# Tuning a nanobody against a Bacteroidota cofactor biosynthesis domain protein

The target is a dinitrogenase iron-molybdenum cofactor biosynthesis domain-containing protein from a Bacteroidota bacterium: MRIAFALNIDGEFEKTHFGDADKYCIYNYANGELNLLFEEVNQFKSMDEESVHGKKEKADQIIKFLEDKTVTVLVSRQFGENVRYIASLFIPVKVKEEVPEKVKAILIKHMRWLQDEIENHSERYNMFVMDRGILKQAVKKPRV

The starting binder is a 112-residue nanobody: EVQLVESGGGLVQAGGSLRLSCVASGIDIGDSLLAWYRQPPGNERDWVATIEGDETYYADSVKGRFTVSRDNAKNTLYLQMNSLEPEDTATYYCWDADEDIWGQGTLVTVSS

Predicted complex (target, then binder):
Amino acid sequence: MRIAFALNIDGEFEKTHFGDADKYCIYNYANGELNLLFEEVNQFKSMDEESVHGKKEKADQIIKFLEDKTVTVLVSRQFGENVRYIASLFIPVKVKEEVPEKVKAILIKHMRWLQDEIENHSERYNMFVMDRGILKQAVKKPRV
Amino acid sequence: EVQLVESGGGLVQAGGSLRLSCVASGIDIGDSLLAWYRQPPGNERDWVATIEGDETYYADSVKGRFTVSRDNAKNTLYLQMNSLEPEDTATYYCWDADEDIWGQGTLVTVSS
């Protein structure tokens, strides 16, 4: 299971949405451990987001990169307007104030919930939210 | 029985070069995601470099100085280390991420 963290250059979670990250750190889960596979600079960070087309294109490029790396879980403070599209491809994990090391510990402790979500989802994954642990939440339809 | 065995560590002066080898047995490394990690004395293991297929990835601290490569005919992963600095002193481990197998490590000491 490969898990991507959307981070700033200083190694903290990006404060806005996953597309604004400076880099993605891709972890592999095995035998109760998360080990870093690699880091990849977000080469799409400065793409134009002011238009609907620019926002979709930026998200599509980042999502293609994550899919090509067989990522199944995306960890970010926010997912933005593309959260339903993201949830069709990746398990979204939303963080609040937690630092990356604490998030890794929580994910390891609750890894069985993520594995169950992979096996039992319909057309979209549920979101998992950090709040004194981890909570499962349905991804809501946006208001039109 | 799957094993990874590192070799090529030793004492080297700052600015020098060293090549580490990781010989695999019991698996074919041709399709594996392979990585180098290092553990400085008294510290946690740090990621160094990864090779997956023809793609290579490097930690910022080693980018431009270290090169990861693979020889499938010899079933061996390499780490070429150039422009070595004292902070590169560590035990170096190879890791097969697909099998979750670690080598025993090889010590590199860089003196000033």
């Amino acid at each position: 299971m490969r898990i991507a963290f959307a981070l700033n250059i200083d190694g903290e979670f990006e404060k806005t949405h996953f597309g604004d990250a400076d880099k993605y750190c891709i972890y592999n889960y095995a035998n109760g451990e998360l080990n870093l596979l690699f880091e990849e600079v977000n080469q799409f960070k400065s793409m134009d987001e002011e238009s609907v087309h620019g926002k979709k294109e930026k998200a599509d490029q980042i999502i293609k990169f994550l899919e090509d790396k067989t990522v199944t879980v995306l960890v970010s403070r926010q997912f933005g307007e593309n959260v339903r599209y993201i949830a069709s491809l990746f398990i979204p994990v939303k963080v609040k104030e937690e630092v990356p090391e604490k998030v890794k510990a929580i994910l390891i402790k609750h890894m069985r919930w993520l594995q169950d979500e992979i096996e039992n989802h319909s057309e979209r994954y549920n979101m998992f939210v950090m709040d004194r642990g981890i909570l499962k939440q349905a991804v809501k339809k946006p208001r039109v | 029985e799957v094993q990874l065995v590192e070799s090529g560590g030793g004492l080297v002066q700052a600015g020098g070069s060293l090549r580490l080898s990781c010989v695999a047995s019991g698996i074919d490394i041709g399709d594996s995601l392979l990585a180098w990690y290092r553990q400085p004395p008294g510290n946690e293991r740090d990621w160094v470099a990864t090779i997956e297929g023809d793609e290579t990835y490097y930690a910022d601290s080693v980018k431009g100085r270290f090169t990861v490569s693979r020889d499938n005919a010899k079933n061996t992963l390499y780490l070429q280390m150039n422009s070595l600095e004292p902070e590169d002193t560590a035990t170096y481990y190879c890791w097969d991420a697909d099998e979750d197998i670690w080598g025993q490590g090889t010590l590199v000491t860089v003196s000033s």

Residues are numbered sequentially along each chain, without an antibody numbering scheme. Every structure and binding outcome here is computed, and none is measured.

The site centres on a target strand running through Asn35 to Glu40. The binder's framework residues Tyr37 and Trp47, along with Thr50 in CDR2, hydrogen-bond to its backbone. Leu33 in CDR1 and Trp95 in CDR3 rest against target Leu37, while Tyr57 in CDR2 covers target Phe38. Around this greasy centre lie the target's positively charged Arg2 and Lys69 and a turn at Ala30 and Asn31. Each trial modifies the best design so far, called the incumbent.

Trial 1. Glu52 to Lys and Tyr57 to Phe in CDR2 come together with Asp100 to Tyr in CDR3. The predicted outcome, against the starting design, is a large loss. Originally, Glu52 forms a salt bridge with target Arg2, while Tyr57 and Asp100 hydrogen-bond to target Lys69 and Asn31, respectively. The variant has no reliable placement on the target. A lysine facing arginine could be repelled, but no single substitution can be blamed.

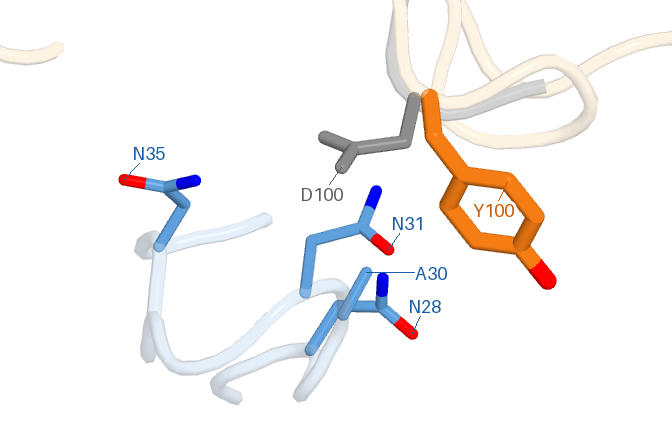
Asp100 to Tyr, overlaid on the earlier pose near target Asn28, Ala30, Asn31 and Asn35, with the old side chain gray, the new one orange and target residues blue. Throughout, dashed lines are the polar contacts of just the one model drawn; the description keeps to bonds found in a majority of the models.

Trial 2. Predicted affinity for the Asp100 to Asn variant goes up. The residue still leans on target Ala30, but trades its hydrogen bond to Asn31 for bonds to Glu33, Asn35 and the Ala30 backbone. The backbone of binder Glu99 picks up target Asn31, while binder Thr50 leaves target Phe38. An amide can donate hydrogen bonds as well as accept them, which probably suits these neighbours better than a carboxylate does. This variant becomes the incumbent.

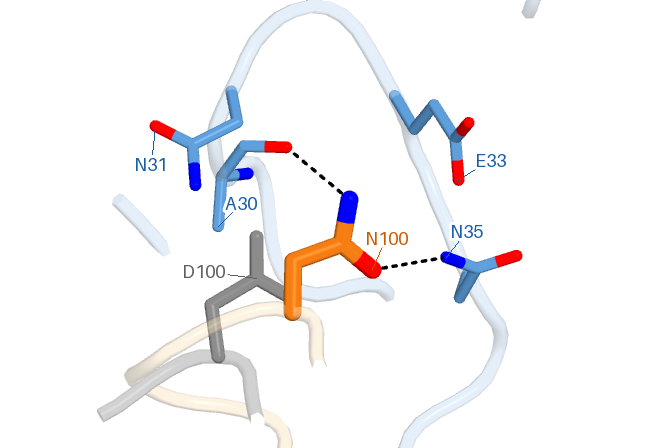
Asp100 to Asn, with target Ala30, Asn31, Glu33 and Asn35.

Trial 3. The binder with Leu33 to Phe roughly matches the incumbent in predicted binding. Leucine touches only target Leu37, whereas the ring also reaches Arg2 and Phe38. Meanwhile, binder Glu52 switches its salt bridge from target Arg2 to Lys69, Tyr57 loses a contact with target Glu40, and Glu99 releases target Asn31. The gains and losses may cancel, and leucine stays.

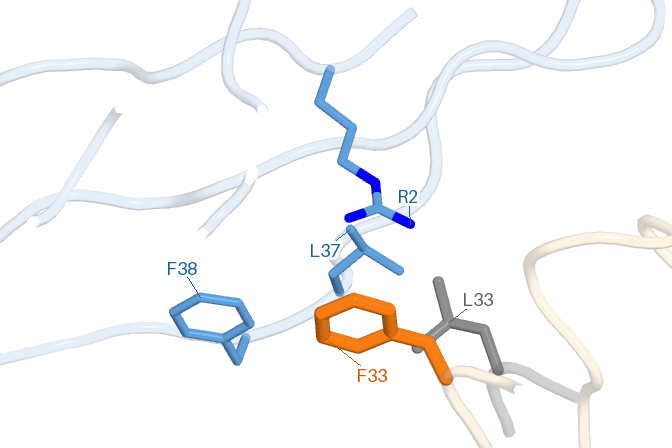
Leu33 to Phe, with target Arg2, Leu37 and Phe38.

Trial 4. For Glu99 to Val in CDR3, the computed binding outcome is a loss. Glutamate's backbone bonds to target Asn31, but valine finds no lasting contact. Binder Asn100 also loses target Glu33 and Asn35, and binder Ala97 loses a backbone hydrogen bond to target Asn28. Valine branches right beside the backbone, so it may bend the loop out of shape.

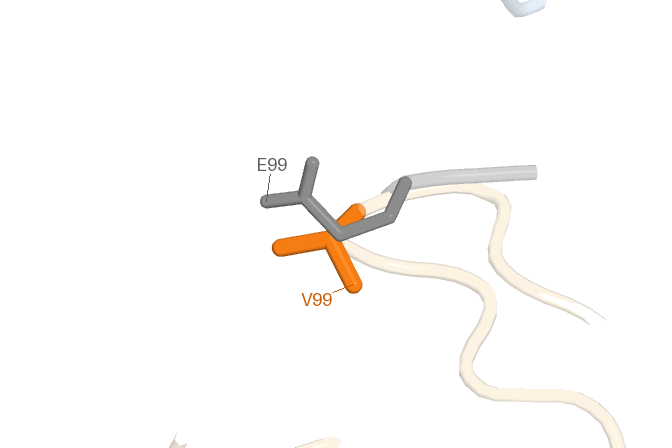
Glu99 to Val, with no target residue near enough to draw.

Trial 5. Predicted affinity for the Trp95 to Gln variant drops sharply. Tryptophan lies against target Asn35 and Leu37, while glutamine only grazes Asn35. A smaller, flexible, polar side chain apparently cannot replace the broad ring covering this part of the strand.

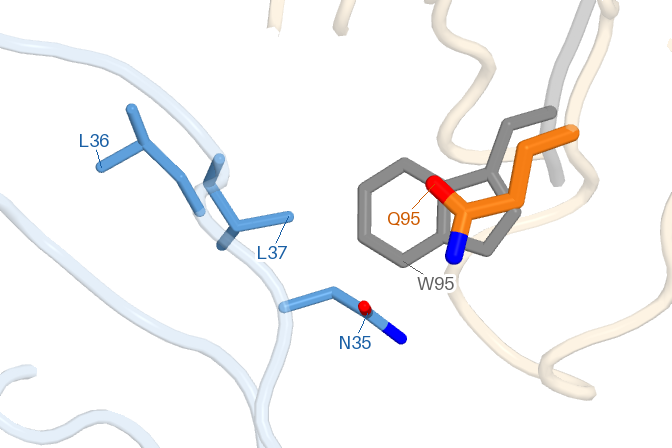
Trp95 to Gln, with target Asn35, Leu36 and Leu37.

Trial 6. The binder with Leu33 to Phe, Tyr57 to Lys and Ala97 to Val is predicted to underperform the incumbent by a wide margin. No dependable bound arrangement emerges. Lysine would replace the ring lying on target Phe38 and Glu40 with a positive charge near Lys69, and valine might disturb the backbone bond to target Asn28. Phe33 alone is neutral, so suspicion falls on the other two, whose effects cannot be separated.

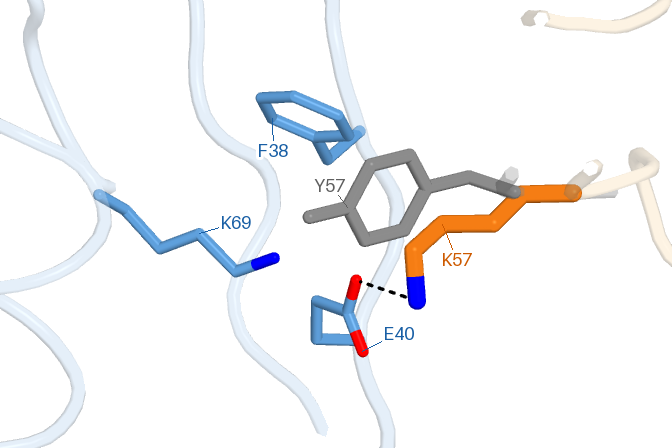
Tyr57 to Lys, with target Phe38, Glu40 and Lys69.

Trial 7. The modelled binding outcome for Leu33 to Trp, compared with the incumbent, is a gain. Like phenylalanine, tryptophan extends the contact from target Leu37 to Arg2 and Phe38. This time binder Asp98 takes over the salt bridge to target Arg2 from Glu52, although Glu99 again loses its bond to target Asn31. Since both rings reach the same residues, the advantage may lie in tryptophan's larger face or in the rearrangement around it. Trp33 joins Asn100 in the incumbent.

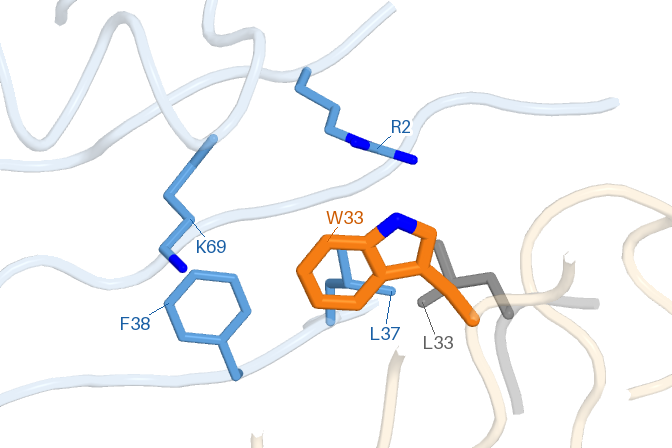
Leu33 to Trp, with target Arg2, Leu37, Phe38 and Lys69.

Trial 8. Predicted affinity for the Trp95 to Phe variant falls steeply. The smaller ring gives up target Asn35 and Leu37 and merely brushes Asn28. Binder Trp33, Tyr37 and Trp47 find new contacts, but Trp47 loses target Glu39, and CDR3 loses its hydrogen bonds to target Asn28 and Ala30. Together with trial 5, this suggests that the position needs tryptophan's size and shape, beyond simply being aromatic.

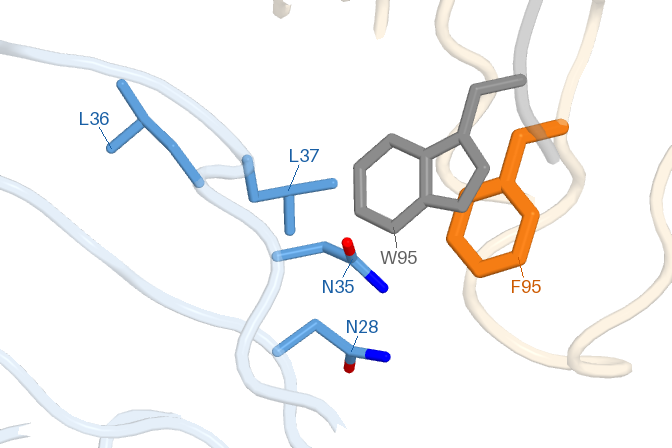
Trp95 to Phe, with target Asn28, Asn35, Leu36 and Leu37.

Trial 9. The binder with Glu99 to Asp is expected to bind about as well as the incumbent. Glutamate now only skims target Asn31, and aspartate restores the backbone hydrogen bond to it. That bond seems to add little, and the substitution is not kept.

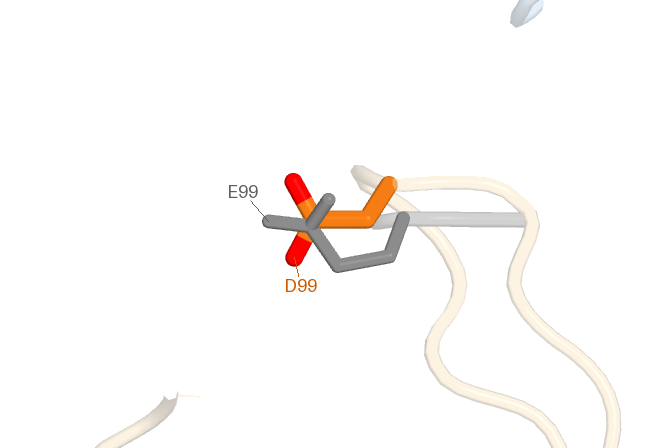
Glu99 to Asp, with no target residue close enough to show.

Trial 10. For Ala97 to Leu in CDR3, the predicted binding outcome is a heavy loss. Alanine bonds through its backbone to target Asn28, whereas the leucine variant cannot be placed with confidence. A plausible reading is that the loop needs a small side chain here to approach the target closely.

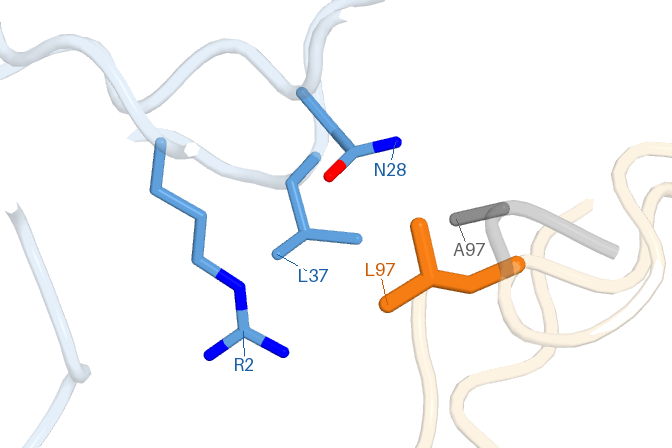
Ala97 to Leu, with target Arg2, Asn28 and Leu37.

Trial 11. With Glu52 to Gly, Tyr57 to Phe and Asp98 to Asn together, predicted affinity rises. Position 52 has no stable target contact before or after. Phe57 stays on target Phe38 and Glu40 and, lacking the hydroxyl, rests against Lys69 instead of hydrogen-bonding to it. Asn98 gives up the salt bridge to target Arg2. The contacts do not clearly explain the gain, though shedding negative charge near an acidic stretch of the target might help. All three substitutions carry forward, with none individually credited.

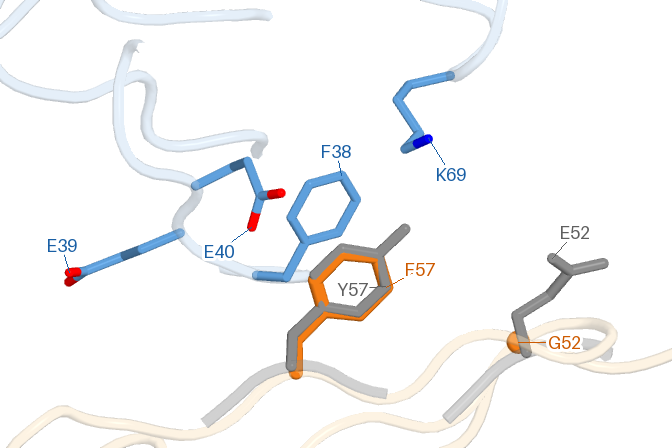
Tyr57 to Phe and Glu52 to Gly, with target Phe38, Glu39, Glu40 and Lys69.

Trial 12. The binder with Thr50 to Val falls far short of the incumbent in predicted binding. Both side chains touch target Leu37, but valine has a methyl in place of the hydroxyl that bonds to that residue's backbone. Binder Phe57 also slips off target Glu40. With the shape nearly unchanged, the missing hydrogen bond is the likely cause.

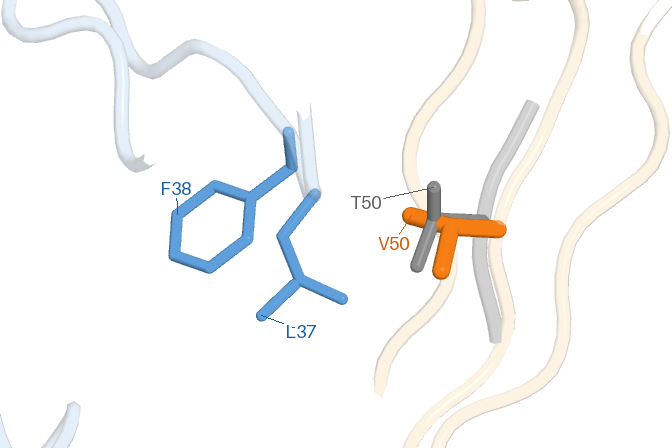
Thr50 to Val, with target Leu37 and Phe38.

Trial 13. The computed binding outcome for Asn100 to Lys is a large loss. Lysine still touches target Ala30, but the hydrogen bonds to its backbone and to Glu33 and Asn35 vanish, as does binder Ala97's bond to target Asn28. A positive charge near Glu33 looks attractive, yet the short amide's geometry appears to matter more.

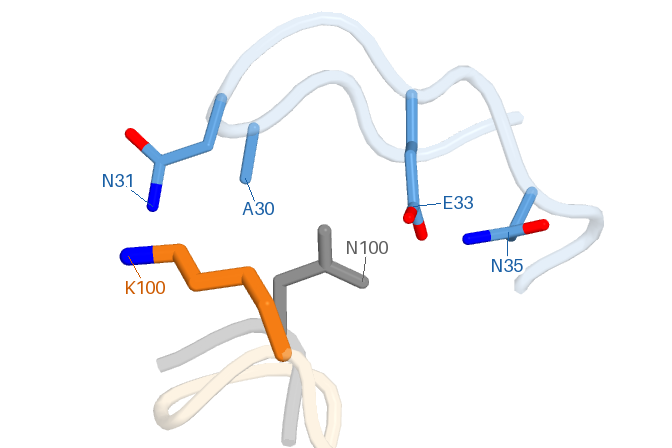
Asn100 to Lys, with target Ala30, Asn31, Glu33 and Asn35.

Trial 14. Predicted affinity for the Glu99 to Leu variant stays about the same. A glancing contact with target Asn31 becomes a backbone hydrogen bond, as it does with aspartate. Tolerance of leucine suggests that valine's trouble comes from its branching rather than its greasiness, although the incumbent has changed since trial 4. Glutamate stays.

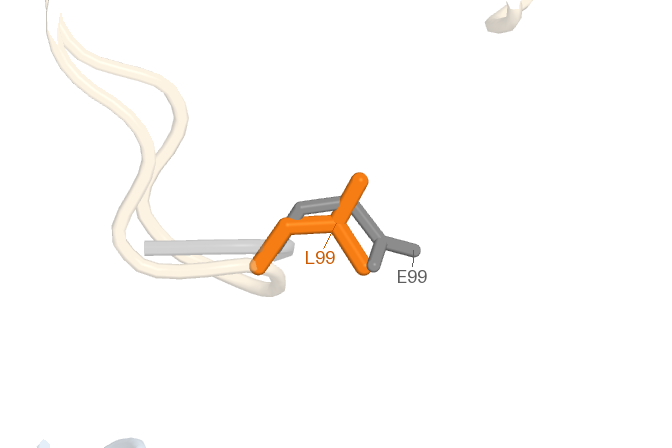
Glu99 to Leu, with no target residue within drawing range.

Trial 15. The binder with Phe57 to Leu is predicted to underperform the incumbent. Leucine keeps contact with target Phe38 and Glu40 but no longer reaches Lys69 on the nearby helix. The flat ring probably spans strand and helix better, and Phe57 is retained.

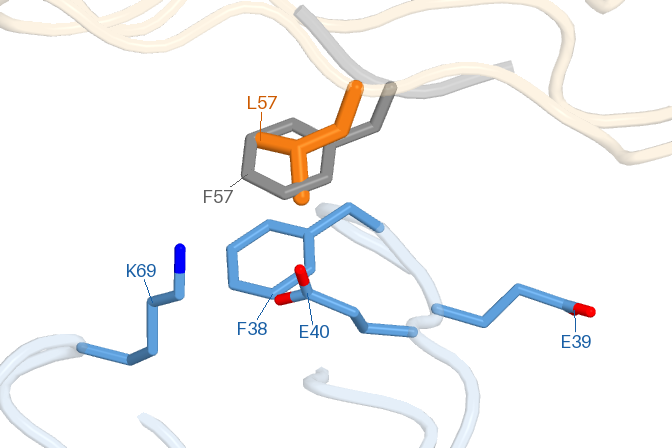
Phe57 to Leu, with target Phe38, Glu39, Glu40 and Lys69.

The best design comes from trial 11 and is predicted to bind far better than the start, with a confidently modelled interface. It carries Leu33 to Trp, Glu52 to Gly, Tyr57 to Phe, Asp98 to Asn and Asp100 to Asn.

Its sequence is: EVQLVESGGGLVQAGGSLRLSCVASGIDIGDSWLAWYRQPPGNERDWVATIGGDETFYADSVKGRFTVSRDNAKNTLYLQMNSLEPEDTATYYCWDANENIWGQGTLVTVSS

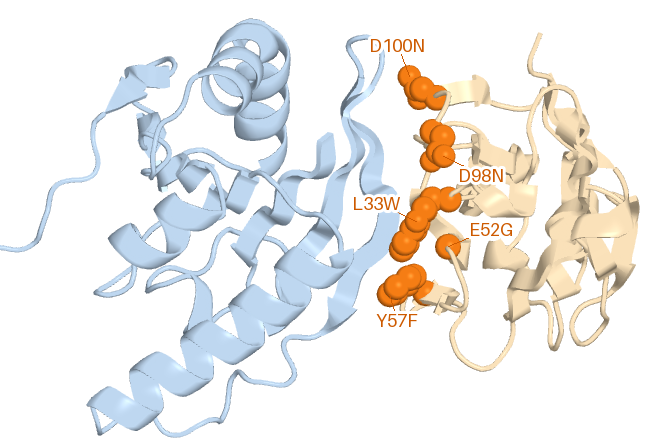
The whole final complex, with the target pale blue, the binder pale orange and side chains that differ from the start as orange spheres.

The predictions favor a binder that hydrogen-bonds to the target strand's backbone and covers its side chains with rings. Binder Tyr37, Trp47 and Thr50 supply those bonds; the first two go untested, and position 50 appears to need its hydroxyl. Tryptophans at binder positions 33 and 95 cover target Leu37, while an aromatic ring at 57 spans target Phe38, Glu40 and Lys69. At the target's turn, the preference is for a small residue at binder position 97 and asparagine at 100.

The same predictions argue against shrinking binder residues 95 or 57, removing the hydroxyl at 50, adding bulk at 97 or putting lysine at 100. Position 99 accepts glutamate, aspartate or leucine, but fares worse with valine. Binder Glu55 keeps its salt bridge to target Lys69, while a salt bridge to target Arg2 appears dispensable.